Designing a minibinder against a DUF3800 protein from Pelotomaculum

The surface to be covered on this DUF3800 domain-containing protein consists of a helix, the loop that follows it and the nearby strands. It mixes exposed hydrophobic side chains with charged groups and accessible backbone. The binder is a 64-residue protein with three helices.

Target sequence: MNLIFDESGNWDRNTERYFVIGGYVTQNQYRIRAVMRRAVKDVREQFPSLSALPEIKANNCPSIAKDYIIRKLAKENIDIYYIVVDKNHLDYNLLESNYNRFYNYQLGLVARYIRSTNNFTELNFTIDNKSLKVGSLNSFEDYIAIKLNFGLRKQTYVSVKYLDSQHFFEIQAADFICNALWGRENYPNTDLYSPFIWRLVKKRLKFPITGFGK

Starting binder: NKKLRKKLMEAVDKQLDSGDGDDDLSEDEKRRHRRRIRRQLERIINRYADSGADELLEAYFDFI

Folding the sequences together gives this model.
């Protein structure tokens, strides 16, 4: 089973309160790549200011183009999973020396939920190599393999790839999904995009469970 | 170090032998899948035991 993950937001306490980490699960990663490639091509043709960019990011995308892309993704057979981190409840003294470990811990909570609720005996992760902090090549893969086989006690083979989103449209699709969910969490009164993909959301996790949002 | 590796490999084998998971695999497929997982977990244990990161490896298993 293929899991394509990204994030929207950051750990900086001086930015928006909620940090979103997650993405989607698919049996056909190459179909999502093709759908996204076509949608980006259409956007580049309609918006000359975007045609020269090496990558169209959701954060810098005009509202009409972002709406178009999100609606294309909303038609696909994907399952969306994400975790919302409430930065008001983090210990920043501990976090500042451990950003990568904490990112991996959050992603591990999502992976644990996915394995616990599905009969996927092999999990193949694709993650943007320009995420806030990318761990060593094996650190996340090792952590998840141990967590699922011993923490969850479910036999699972795990693979992790870190790829450049500039070259992989399936990762760009995760960027748009995470950005829409980030908008839902931080700006619920003006969120224009998450409603299109909401039926695909299988789980919204919260961290911390105790005190979230308060 | 060598003691920790033995203890952890025994835990691995115990977990894989308890294989009551939801899988539709044949017995041969289940056996191949368990061997593949065992090989992965053994590589992890050896990587951290050989590098002298025993505290990190114990912390990983303490999350269990």
């Amino acid at each position: 089973m293929n899991l394509i993950f990204d994030e929207s937001g950051n750990w900086d306490r001086n930015t928006e309160r909620y940090f979103v980490i997650g993405g989607y699960v698919t049996q056909n990663q190459y179909r999502i790549r093709a759908v996204m490639r076509r949608a980006v091509k259409d956007v580049r043709e309609q918006f000359p200011s975007l045609s020269a960019l090496p990558e169209i990011k959701a954060n810098n995308c005009p509202s009409i183009a972002k709406d178009y892309i999100i609606r294309k993704l909303a038609k696909e057979n994907i399952d969306i999973y994400y975790i919302v981190v409430d930065k008001n409840h983090l210990d920043y003294n501990l976090l500042e020396s451990n950003y990568n470990r904490f990112y991996n811990y959050q992603l591990g909570l999502v992976a644990r939920y996915i394995r616990s609720t599905n009969n996927f005996t092999e999990l193949n992760f694709t993650i943007d190599n320009k995420s806030l902090k990318v761990g060593s090549l094996n650190s996340f893969e090792d952590y998840i393999a141990i967590k699922l086989n011993f923490g969850l006690r479910k036999q699972t083979y795990v693979s992790v790839k870190y790829l450049d989103s500039q070259h992989f449209f399936e990762i760009q699709a995760a960027d748009f999904i995470c950005n829409a969910l980030w908008g839902r969490e931080n700006y619920p009164n003006t969120d224009l995009y998450s409603p299109f993909i909401w039926r695909l959301v299988k789980k919204r996790l919260k961290f911390p469970i105790t005190g979230f949002g308060k | 170090n060598k003691k920790l590796r033995k203890k952890l490999m025994e835990a691995v084998d115990k977990q894989l032998d308890s294989g009551d998971g939801d899988d539709d695999l044949s017995e041969d497929e289940k056996r191949r899948h368990r061997r593949r997982i065992r090989r992965q977990l053994e590589r992890i244990i050896n990587r951290y035991a050989d590098s002298g990161a025993d505290e990190l490896l114990e912390a990983y298993f303490d999350f269990i």

Every structure and outcome here is a model's prediction, untested by experiment.

At the start, the binder's first helix lies against target F150, R153 and Q155. Its second runs from target T121 and E122, past Y157, to D142 and I146, and its third reaches target Y143 and I146. Each candidate is built on the parent, meaning the best design so far, and compared with it. Mutations always refer to the binder.

1. What does L56E do to the predicted strength of the complex? Nothing notable. Neither leucine nor glutamate at this third-helix position keeps a lasting contact with the target, which probably explains why the added charge is tolerated. A few contacts shift elsewhere, and the starting design remains the parent.

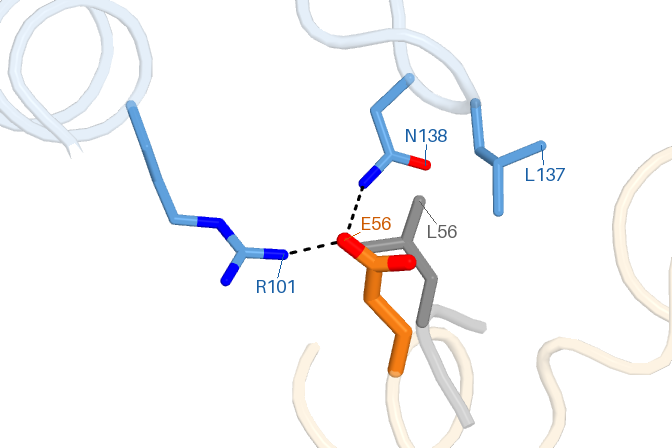
L56E near target R101, L137 and N138, with the old side chain gray, the new one orange and target residues blue. In every panel, a dashed line is a polar contact in that particular model; some don't hold up in repeat predictions, and the text doesn't count them.

2. Does the candidate with Q15M, H33L and Y60L retain less predicted affinity than the parent? No, it holds more. In the first helix, M15 gives up glutamine's hydrogen bonds to the backbone of target N149 and R153, instead resting against N149 and bonding through its own backbone to Q155. In the second, L33 keeps histidine's contact with target T121 without the hydrogen bond. In the third, L60 stays on target I146 but leaves Y143. Nonpolar side chains may suit these sites because they cost less to remove from water, though no single mutation can be credited. This candidate becomes the parent.

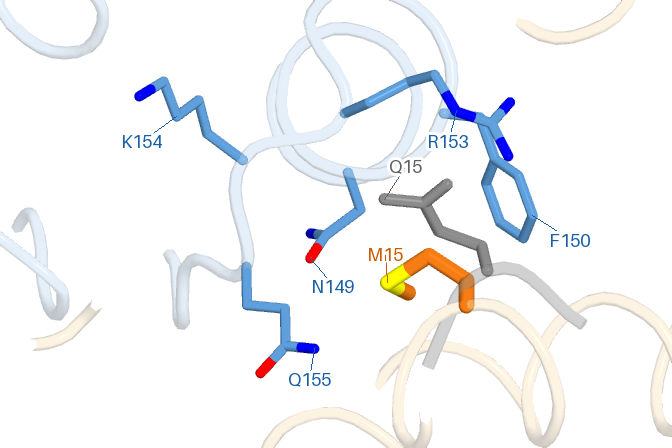
Q15M beside target N149, F150, R153 and Q155.

3. Would the binder be expected to bind better or worse after D20H, Q40E, L41K and L56F? Far worse, apparently. The model cannot place it reliably, so only the old contacts offer clues. Binder D20 and L56 were marginal, but in the second helix Q40 lay against target A145 and Y157 and bonded to the backbone of V158, while L41 covered N149 and F150. Charges at these close-fitting positions are plausible culprits. The parent stays.

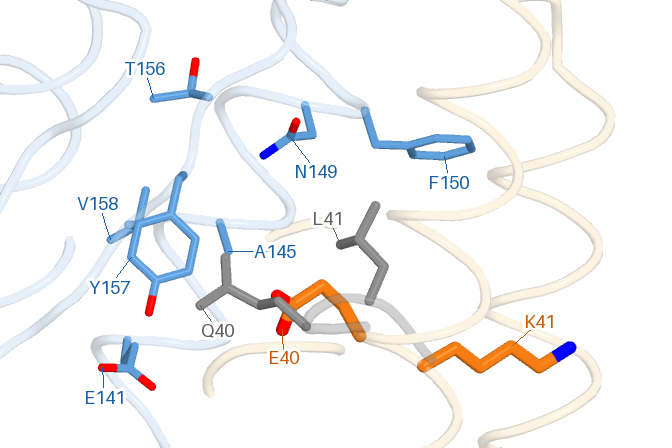
Q40E and L41K with target A145, N149, F150, Y157 and V158.

4. Is predicted binding lost with M15S, L16E and L56I? Yes, it declines sharply. Binder S15 and E16 only graze the target, and the backbone hydrogen bonds from both positions to target Q155 disappear. I56 gains contact with target I146, evidently too little to compensate. Small or charged side chains may be unable to hold this stretch of the first helix against the target's loop. None of these mutations is kept.

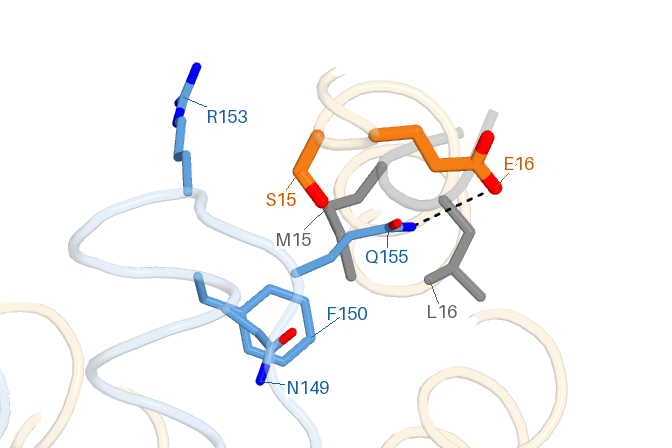
M15S and L16E near target N149, F150, R153 and Q155.

5. Following V12M, M15I, L16V and A59D, how does the binder compare with the parent? It is predicted to bind comparably, in a shifted pose. Binder M12 still meets target F150, I15 reaches N149, F150, R153 and Q155, and both I15 and V16 keep their backbone bonds to Q155. D59 loses alanine's contact with target Y143. The first helix seems to accept other hydrophobic shapes, but the parent is unchanged.

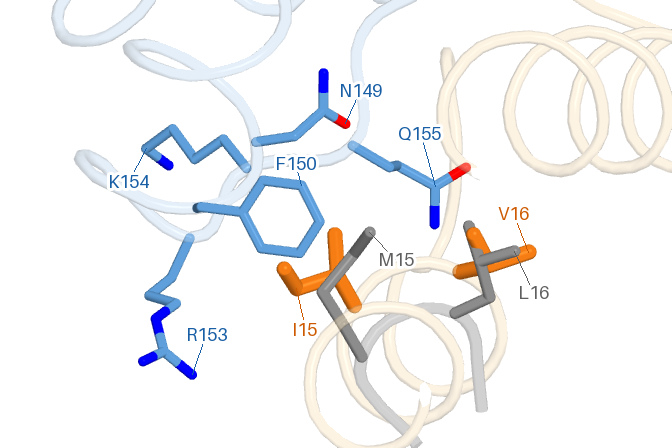
M15I and L16V beside target N149, F150, R153 and Q155.

6. If V12Y, R36L, I37R and L60M were made, would you expect a stronger or weaker binder? Much weaker, with no dependable placement on the target. Leucine cannot make the salt bridge from binder R36 to target E122, and arginine brings a charge to where I37 nestled against target Q155, T156 and Y157. Either could be costly, as could the changes facing target F150 and I146 at positions 12 and 60. The parent stands.

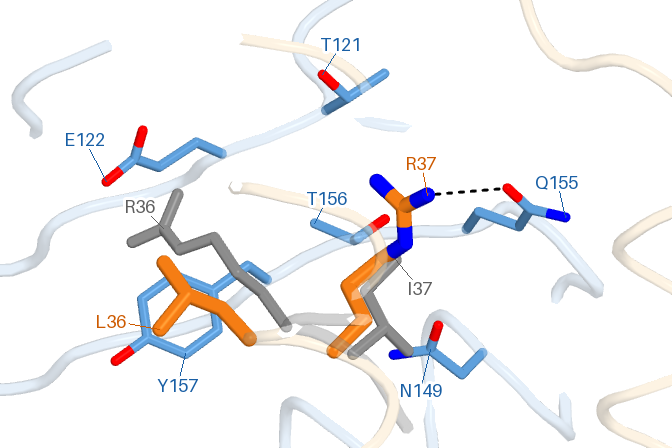
I37R and R36L with target E122, Q155, T156 and Y157.

7. What do R36F, E55R and L56I do to the modelled strength of the complex? They weaken it greatly, leaving the binding position uncertain. Binder E55 and L56 had little or no contact with the target, so suspicion falls on position 36. Phenylalanine might lie against target Y157 as arginine did, but it cannot pair with E122. The candidate is dropped.

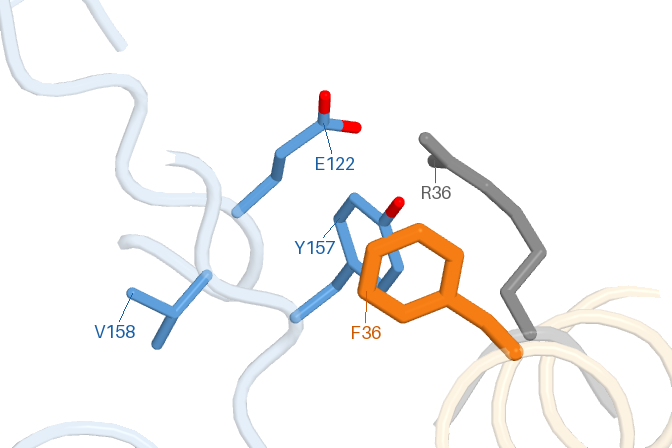
R36F near target E122, Y157 and V158, with the variant laid onto the earlier design's pose.

8. Does the candidate with A11M, G21V, R34P and I37K retain less predicted affinity than the parent? Yes, far less, and the model settles on no convincing complex. Binder A11, G21 and R34 contributed little direct contact. However, lysine puts a charge into I37's seat on target Q155, T156 and Y157, and proline at 34 could disrupt the second helix. These explanations cannot be separated, and the parent is retained.

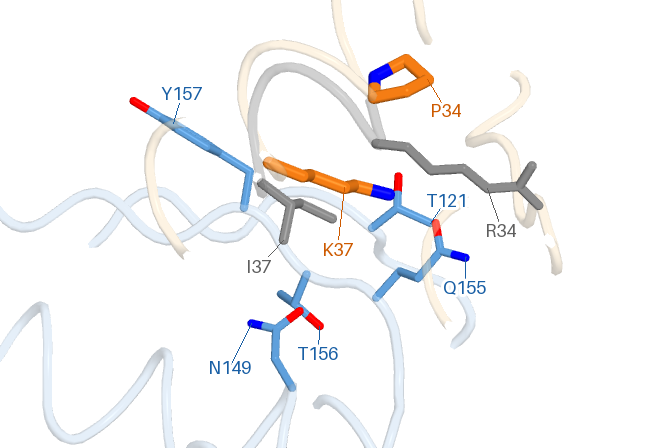
I37K and R34P with target T121, Q155, T156 and Y157.

9. Would the binder bind better or worse after A59T? Neither, it is predicted to be similar. In the third helix, alanine touched target Y143, whereas threonine touches I146. One small contact replaces another, apparently an even trade, and the mutation is not kept.

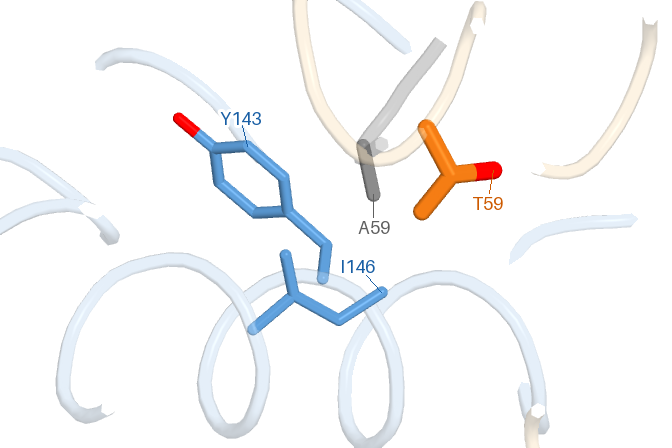
A59T beside target Y143 and I146.

10. Is predicted binding lost with G21I? No, it is preserved. Glycine, in the loop between the binder's first two helices, had no persistent partner, while isoleucine reaches target T121 and Q155. The added contact brings no clear benefit here, so the parent stays.

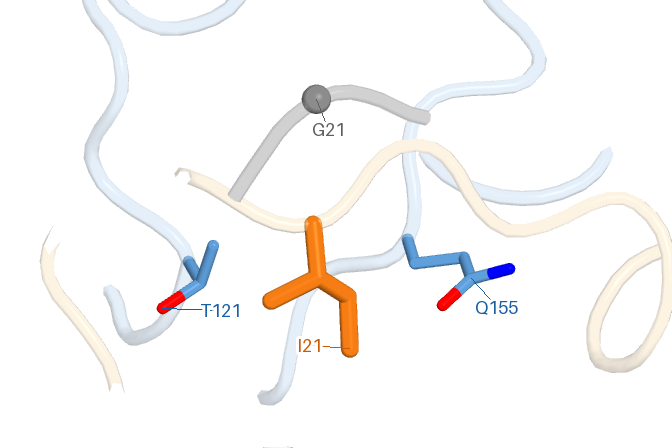
G21I near target T121 and Q155, with the old binder laid onto the new pose.

11. Following L41I, how does the binder compare with the parent? It is predicted to bind better. This second-helix residue still meets target N149 and F150, and now reaches I146 too, while binder L25 gains contact with target T121. Isoleucine is the same size as leucine but branches closer to the backbone, so the gain probably comes from a better fit to this hydrophobic patch. L41I is carried into the new parent.

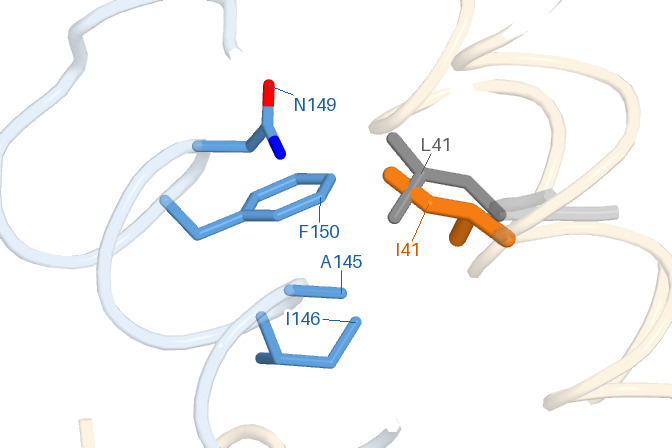
L41I against target A145, I146, N149 and F150.

12. If N1S, I41F, E58L and I64L were made, would you expect a stronger or weaker binder? Neither; it is comparable to before. Binder F41 adds target A145 to isoleucine's contacts, and the terminal L64 spreads over target I146, K147, F150 and G151. Positions 1 and 58 stay clear of the target. There seems to be room for a ring at 41, but the contacts do not explain why wider coverage yields no gain. The parent is unchanged.

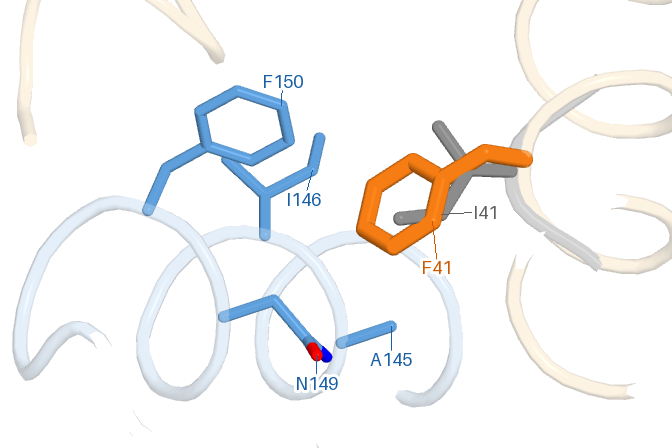
I41F against target A145, I146, N149 and F150.

13. What do G21I, R36K, A49I and L56E do to the predicted strength of the complex? They strengthen it. Binder K36 preserves the salt bridge to target E122 and the contact with Y157. I21 leans on target Q155, E56 brushes L137 and N138, and I49 has no regular partner. Elsewhere, binder L60 picks up target Y143, and binder Y48 loses its hydrogen bond to target D142. G21I and L56E each made little difference alone on earlier parents, so the source of the gain is unclear. All four pass into the new parent.

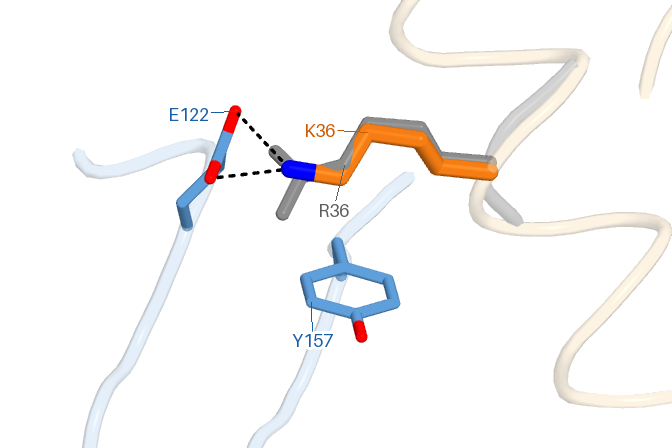
R36K beside target E122 and Y157.

14. Does the candidate with M15R, D20E, R47Y and Y48W retain less predicted affinity than the parent? Yes, it retains less. Binder R15 bonds to the backbone of target F150, but loses the link to Q155 and sits near the like-charged R153. Y47 gives up the salt bridge to target D142 for a bond to the backbone of L137, while W48 leaves L137 for I146. E20 keeps the salt bridge that aspartate made to target K154. Repulsion at 15 and the lost charge pair at 47 are likely costs, and the parent stays.

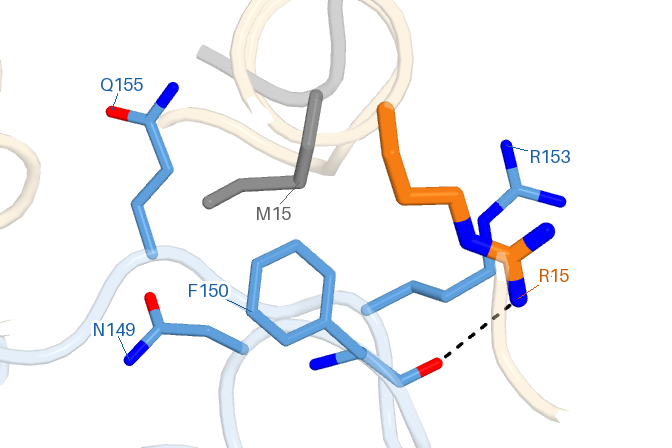
M15R near target N149, F150, R153 and Q155.

15. Would the binder be expected to bind better or worse after D20E, D22N, L33F and I37F? Much worse, with no trustworthy arrangement of the complex. The loop mutations, at residues that met target K154, Q155 and N119, are chemically mild. The phenylalanines add bulk where binder L33 touched target T121 and I37 fitted against Q155, T156 and Y157. Crowding is a reasonable guess, suggesting that being hydrophobic may not be enough here. The candidate is set aside.

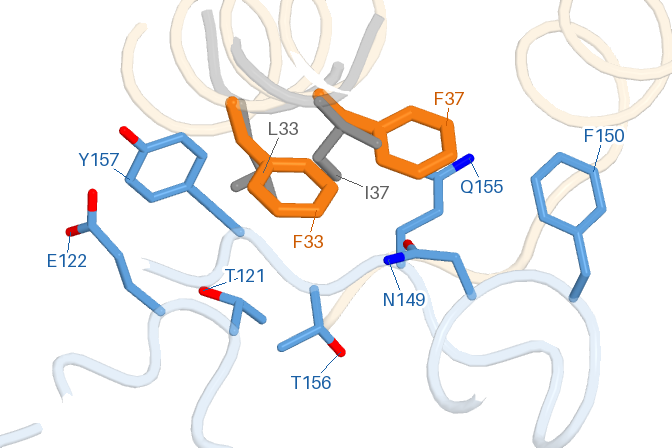
L33F and I37F with target T121, Q155, T156 and Y157.

16. Is predicted binding lost with A11Y, R34Q and I44N? Yes, it falls steeply. Binder Y11 makes fuller contact with target F150, and Q34 keeps a hydrogen bond to Q155. In the second helix, N44 bonds to target D142 but loses isoleucine's contact with I146. Binder M15 and L16 also loosen their hold on target Q155. The new polar bond may be poor payment for lost hydrophobic contact, though the tyrosine could also be displacing the first helix. The parent is retained.

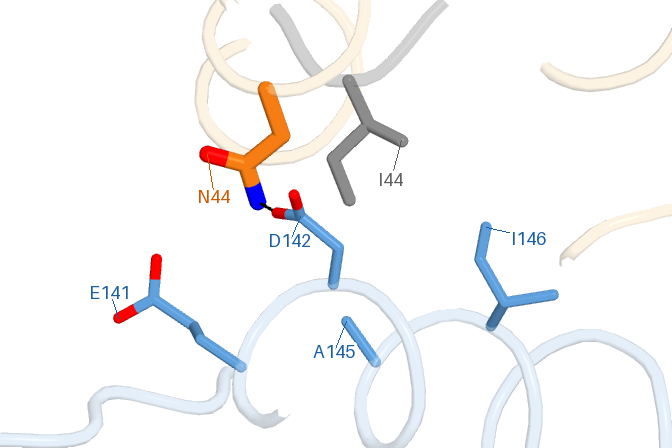
I44N beside target E141, D142, A145 and I146.

The best design overall is candidate 13, which carries Q15M, G21I, H33L, R36K, L41I, A49I, L56E and Y60L. It is predicted to bind far better than the starting design, and its interface is modelled with confidence.

Final binder: NKKLRKKLMEAVDKMLDSGDIDDDLSEDEKRRLRRKIRRQIERIINRYIDSGADEELEALFDFI

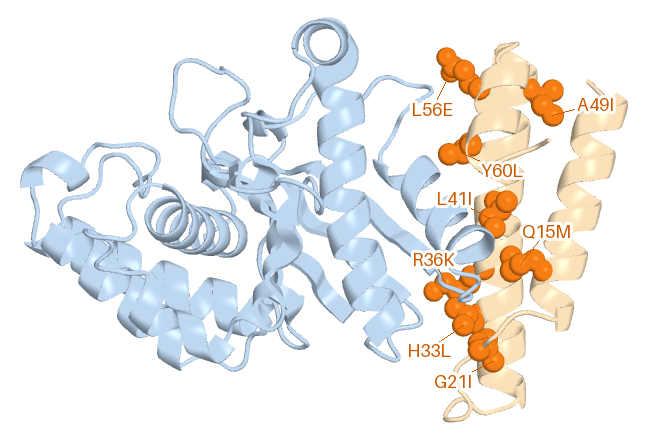
The final complex, with the target pale blue, the binder pale orange and side chains that differ from the start shown as orange spheres.

The predictions favor hydrophobic cover for target I146 and F150, supplied by binder V12, M15, I41, I44, L60 and F61. Isoleucine at 41 has the clearest support, since it improved predicted binding on its own. Binder positions 15 and 16 do best with nonpolar side chains and backbone bonds to target Q155. Near the target's strands, the favored design has leucine at 33, isoleucine at 37 and glutamine at 40. Complementary charges surround this core: lysine or arginine at binder 36 for target E122, R47 for target D142, and D20 for target K154.

The predictions argue against charges at binder 15, 16, 37, 40 or 41, aromatic bulk at 33 and 37, a polar residue at 44, proline within the second helix, and removing the positive charge at 36 or 47. These warnings all come from candidates with several mutations, so each remains an inference.